The target is a DUF1667 domain-containing protein from Atribacterota: MLKLSEAQSKESKQLICTSCPMGCSLRVEKDGEKIVVTGAKCKRGSQYAQDEMLNPKRTVTTTVVVMNGEIRRLPVRTKNPFPLRRISELIQFLSTIEAEAPVHVGQVIATNSLGEGVDIIATRTVLKRSK

Our starting antibody Fv, numbered sequentially along each chain, is: VH: QVQLQQSGPRLVRPSQTLSLTCAISGDPNPEDDRFYSWIRQSPSRGLEWLGRTSNSPDLPNKYAVSVESRITVNPDTSRNQFTLQLNSVTPEDTALYYCARDLTTKIRPSVFGYWGQGTLVTVSS VL: QSALTQPASVSGSPGQSITISCTGTSSDIGNFDYVHWYQQHPDKAPKVLLYETSKRPSGVSSRFSGSKSGNTASLTISGLQAEDQADYHCQSYHPSRGTVFGGGTKLTVL

Every structure and every change in binding here is computed, not measured in an experiment.

## Variant 1

We begin with heavy-chain L59->I + P109->R and light-chain N31->A + P95->L, which give a better predicted binder and become the working design. The pose shifts, and heavy-chain I59 adds target V65 to the M67 and R72 that leucine already reaches. Heavy-chain R109 finds no stable partner, and both light-chain positions lose packing, so we cannot credit any one substitution.

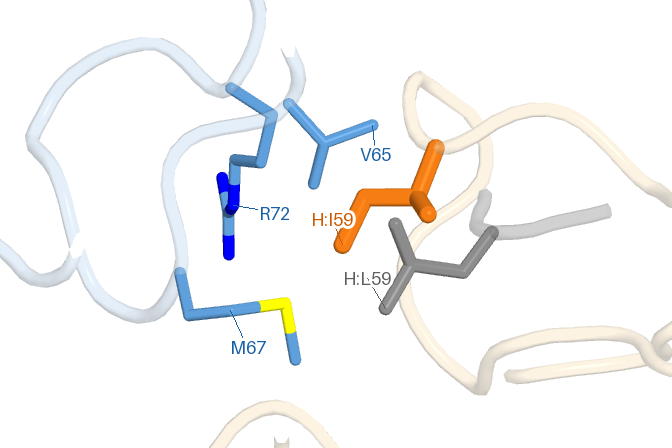
Heavy-chain L59->I, with the old side chain gray, the new one orange, and target V65, M67 and R72 blue. Dashes in these pictures mark polar contacts in a single prediction; the discussion ignores those that don't recur across predictions.

## Variant 2

Now take heavy-chain D33->E + light-chain L95->I. This is a far poorer predicted binder, and we leave it behind. In the working design, heavy-chain D33 hydrogen-bonds with target N68 and forms salt bridges to R72 and R129, while light-chain L95 only grazes target Q92. The variant cannot be placed reliably, so no new contacts explain the drop.

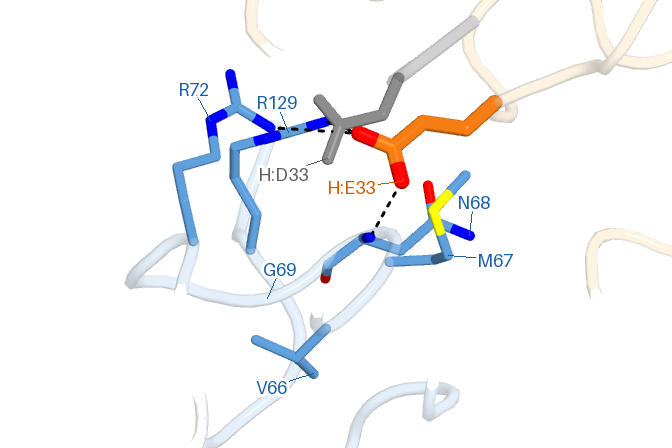
Heavy-chain D33->E beside target M67, N68, R72 and R129.

## Variant 3

Light-chain Y93->L, on its own, makes a better predicted binder, and we keep it. Tyrosine rests against target T96, whereas leucine hardly reaches it. The pose shifts, trading some heavy-chain contacts with target V65 and R72 for others with N68, E98 and K128. Perhaps the smaller side chain lets the whole antibody settle differently.

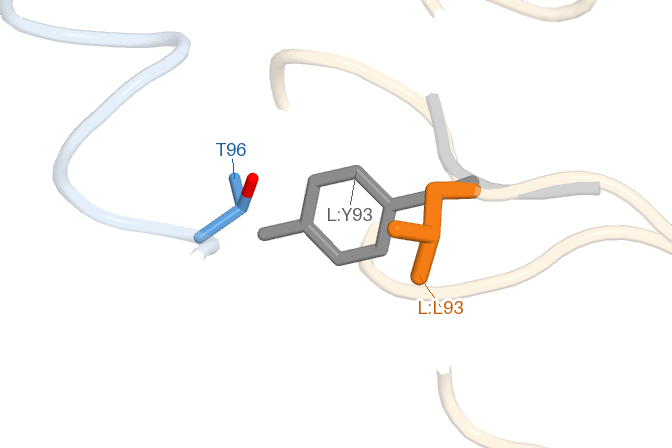
Light-chain Y93->L near target T96, with the old binder laid onto the new pose.

## Variant 4

With heavy-chain I107->E, we get a far poorer predicted binder. Isoleucine lies against target A99 and I109, but glutamate holds no lasting contact, and neighbouring heavy-chain R108 loses its backbone hydrogen bond to target E98. The likely reason is that a carboxylate gives up water with nothing in return on a hydrophobic patch. Isoleucine stays.

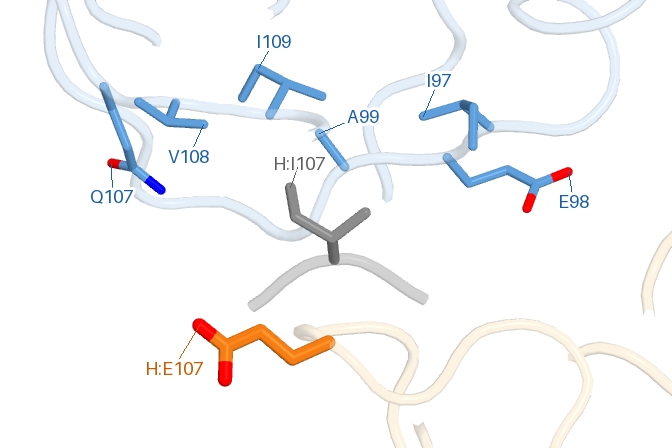
Heavy-chain I107->E among target I97, E98, A99 and I109.

## Variant 5

Next come heavy-chain D33->L + R52->Y and light-chain D33->Q + L93->G, giving a much poorer predicted binder that we set aside. Before the change, heavy-chain D33 pairs with target R129, heavy-chain R52 with target E98, and light-chain D33 hydrogen-bonds to target T111. Removing those charges together may be the problem, but without a dependable pose we cannot divide the blame.

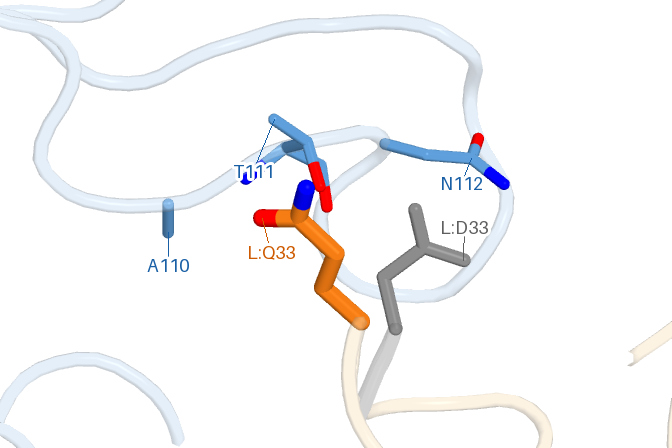
Light-chain D33->Q near target A110, T111 and N112, with the variant laid onto the earlier design's pose.

## Variant 6

Heavy-chain I59->L + R109->L yields a better predicted binder, and both substitutions enter the working design. The restored L59 exchanges target V65 for R72. Heavy-chain position 109 gives up a hydrogen bond to the backbone of target I109 and settles against target I97, where heavy-chain I107 joins it. That hydrophobic cluster plausibly helps, although we cannot separate the two substitutions.

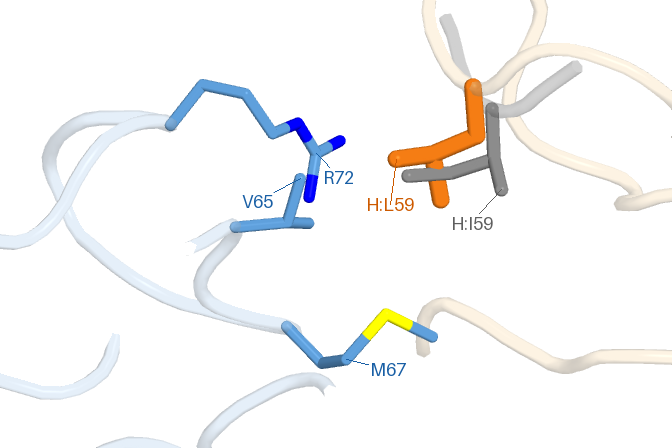
Heavy-chain I59->L with target V65, M67 and R72.

## Variant 7

What about heavy-chain F35->W + R52->H? Predicted binding is about the same, so we adopt neither. Tryptophan keeps phenylalanine's packing against target M67 and E98 and adds a hydrogen bond to E98, while histidine loses arginine's salt bridge to that same residue. The two effects may cancel, or each may simply be small.

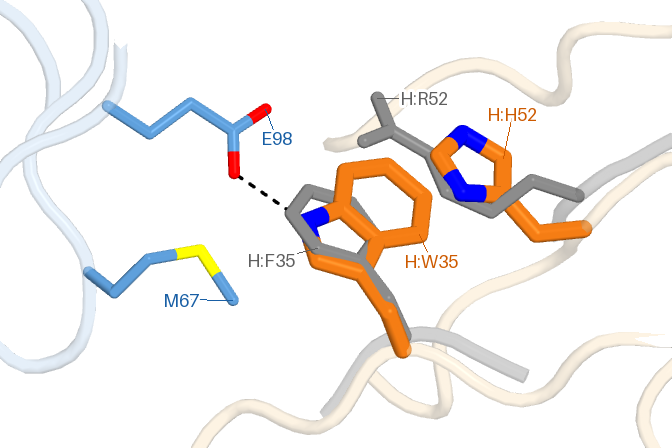
Heavy-chain F35->W + R52->H beside target M67 and E98.

## Variant 8

Combine heavy-chain D33->E + R34->L + R108->N with light-chain L95->H, and we have a far poorer predicted binder, which we drop. Heavy-chain E33 preserves aspartate's contacts, and position 34 stays peripheral. Heavy-chain N108 keeps the backbone bond to target E98 but loses arginine's salt bridge to E100 and its packing against M67 and E98. Light-chain H95 lets go of target Q92. These last two substitutions are the likelier culprits, though neither is isolated.

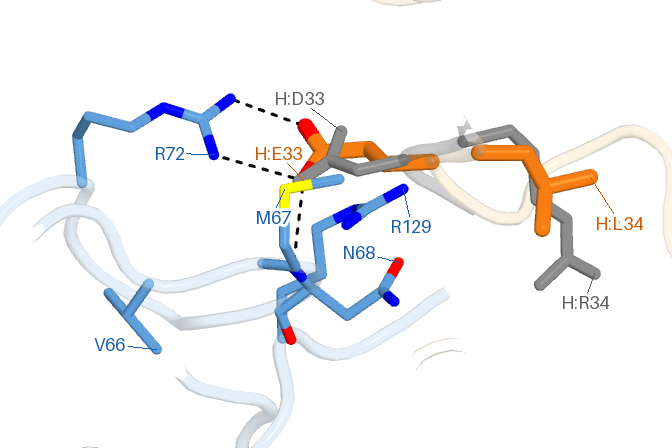
Heavy-chain D33->E + R34->L near target M67, N68, R72 and R129.

## Variant 9

Light-chain G30->S + Y34->V produces a much poorer predicted binder, and the working design stands. Light-chain position 30 only brushes the target either way. Valine cannot make tyrosine's hydrogen bond to the backbone of target T111, and the heavy chain also loses packing against target I97, A99 and E100. Perhaps a long side chain here supports the neighbouring heavy-chain loop, but losing glycine's flexibility could matter too.

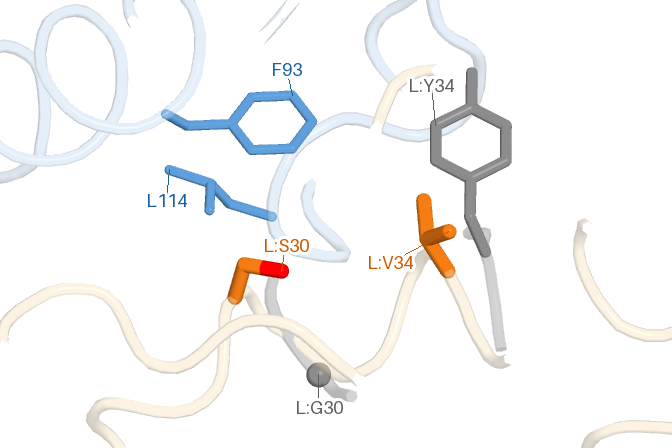
Light-chain G30->S + Y34->V with target F93 and L114, the old binder laid onto the new pose.

## Variant 10

For heavy-chain R52->K + light-chain Y34->R, predicted binding is essentially unchanged, and we carry neither forward. Lysine maintains the salt bridge to target E98, and arginine, like tyrosine, reaches target T111 with a hydrogen bond. Each replacement appears able to do roughly its predecessor's job.

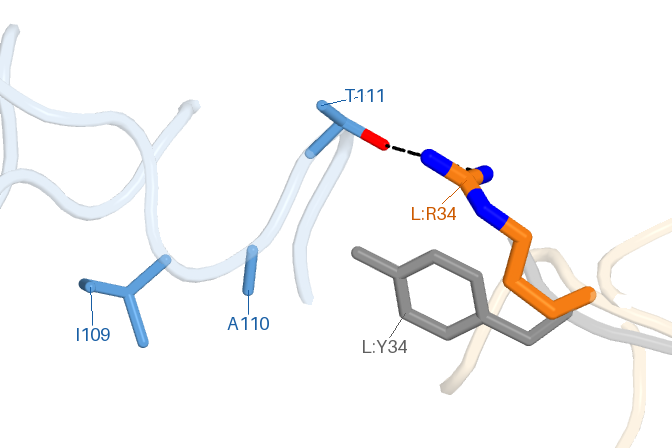
Light-chain Y34->R beside target I109, A110 and T111.

## Variant 11

Heavy-chain D33->E + S110->G gives a comparable predicted binder, so the working design stays. Glutamate retains the hydrogen bonds with target N68 and the salt bridges to R72 and R129, while heavy-chain position 110 has no stable contact before or after. This basic patch seems to accept either acid.

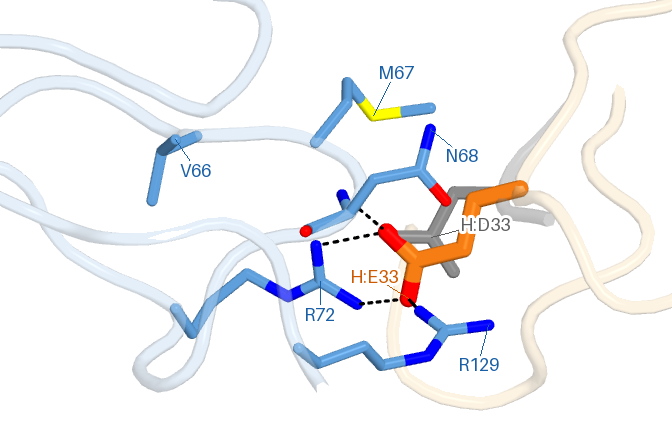
Heavy-chain D33->E with target V66, M67, N68, R72 and R129.

## Variant 12

Here we have heavy-chain E31->D + D33->E and light-chain D33->N + L95->I, and predicted binding stays about level, so none is kept. Both heavy-chain acids still engage target R129, light-chain N33 still hydrogen-bonds with target T111 and N112, and light-chain I95 retains only target F93. Notice that both substitutions from variant 2 are present. The contacts do not tell us why they are tolerated in this setting.

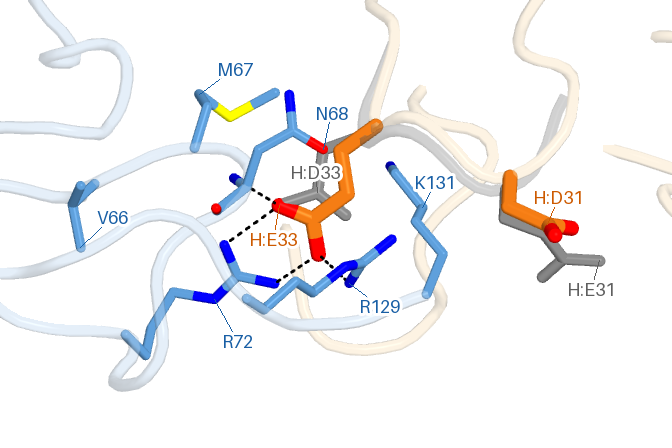
Heavy-chain E31->D + D33->E near target N68, R72, R129 and K131.

## Variant 13

From heavy-chain L59->V + T104->E + T105->V + R108->E comes a far poorer predicted binder, which we discard. It has no trustworthy pose, so consider the old contacts. Heavy-chain T104 sits against target E100, and heavy-chain R108 touches target E98 while pairing with E100. Glutamates there would probably be repelled, although the valines may also contribute.

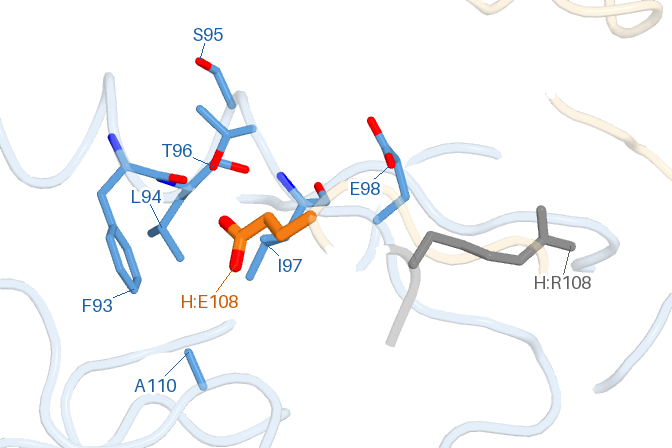
Heavy-chain R108->E near target T96, I97 and E98, with the variant laid onto the earlier design's pose.

## Variant 14

Heavy-chain R34->S + S56->F + D58->E + R108->Y makes a much poorer predicted binder and is not retained. Heavy-chain positions 34 and 56 remain marginal, and E58 keeps the salt bridge to target R72. Tyrosine lies against target I97 and E98 but lacks arginine's backbone bond to E98 and salt bridge to E100. That casts suspicion on position 108 again, though heavy-chain L59 also loses its hold on target M67 and R72.

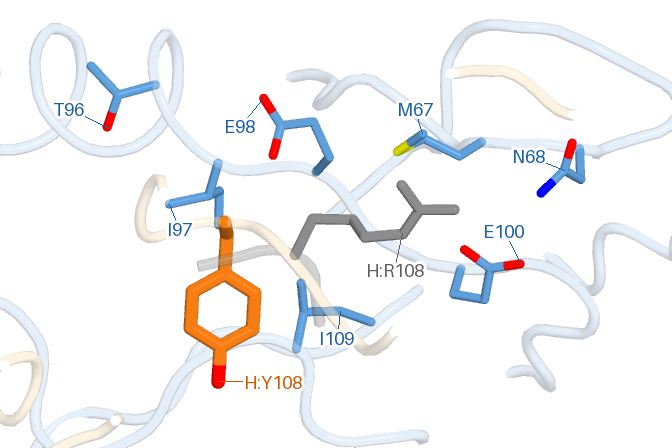
Heavy-chain R108->Y among target M67, I97, E98 and E100.

## Variant 15

With light-chain F32->Y + D33->E, predicted binding hardly moves, and the working design is unchanged. Tyrosine stays against target F93 and replaces packing on T96 with a hydrogen bond. Glutamate touches target T111 and N112 but hydrogen-bonds only to N112. Light-chain Y34 loses its bond to target T111, as in variants 11 and 12, so that bond alone is unlikely to explain variant 9.

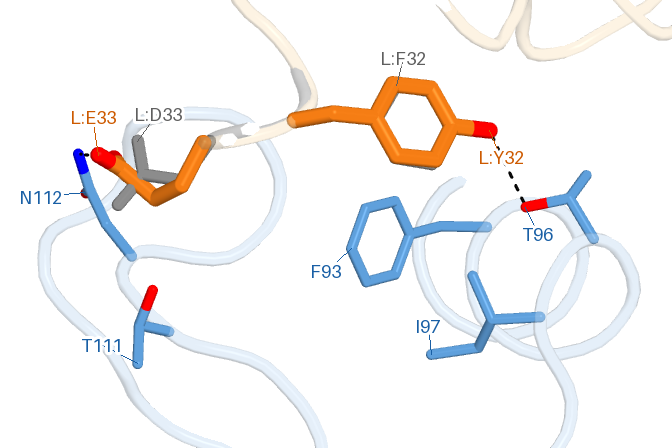
Light-chain F32->Y + D33->E beside target F93, T96, T111 and N112.

## What this target wants

The best design overall is variant 6, a far better predicted binder than the start: VH: QVQLQQSGPRLVRPSQTLSLTCAISGDPNPEDDRFYSWIRQSPSRGLEWLGRTSNSPDLPNKYAVSVESRITVNPDTSRNQFTLQLNSVTPEDTALYYCARDLTTKIRLSVFGYWGQGTLVTVSS VL: QSALTQPASVSGSPGQSITISCTGTSSDIGAFDYVHWYQQHPDKAPKVLLYETSKRPSGVSSRFSGSKSGNTASLTISGLQAEDQADYHCQSLHLSRGTVFGGGTKLTVL

It differs from the start by heavy-chain P109->L and light-chain N31->A + Y93->L + P95->L, and its interface is modelled with confidence.

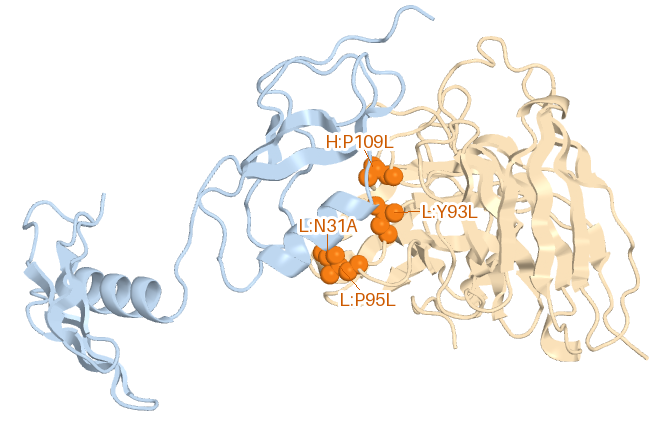
The whole final complex, with the target pale blue, the binder pale orange, and side chains that differ from the start as orange spheres.

So what do the predictions favor? In the third heavy-chain binding loop, they favor hydrophobic side chains at 107 and 109, covering target I97, A99 and I109. Between them they favor arginine at heavy-chain 108, bonding to the backbone of target E98 and pairing with E100. Every variant replacing that arginine is a far poorer predicted binder, though each carries other substitutions too.

Facing target R72 and R129, they favor acids at heavy-chain 33 and 58, with aspartate the safer choice. Heavy-chain F35 and L59 cover target M67, while heavy-chain 52 seems more forgiving.

On the light chain, they favor leucine over tyrosine at 93, the only gain traced to a single substitution. Light-chain L95 and an aromatic ring at 32 cover target F93, while a polar residue at light-chain 33 and a long side chain at 34 suit target T111 and N112.

They warn against a negative charge at heavy-chain 107, acids facing target E98 and E100, removing several charged contacts at once, and light-chain G30->S + Y34->V. Even conservative substitutions need checking in context, because the same pair can be costly in one design and tolerated in another.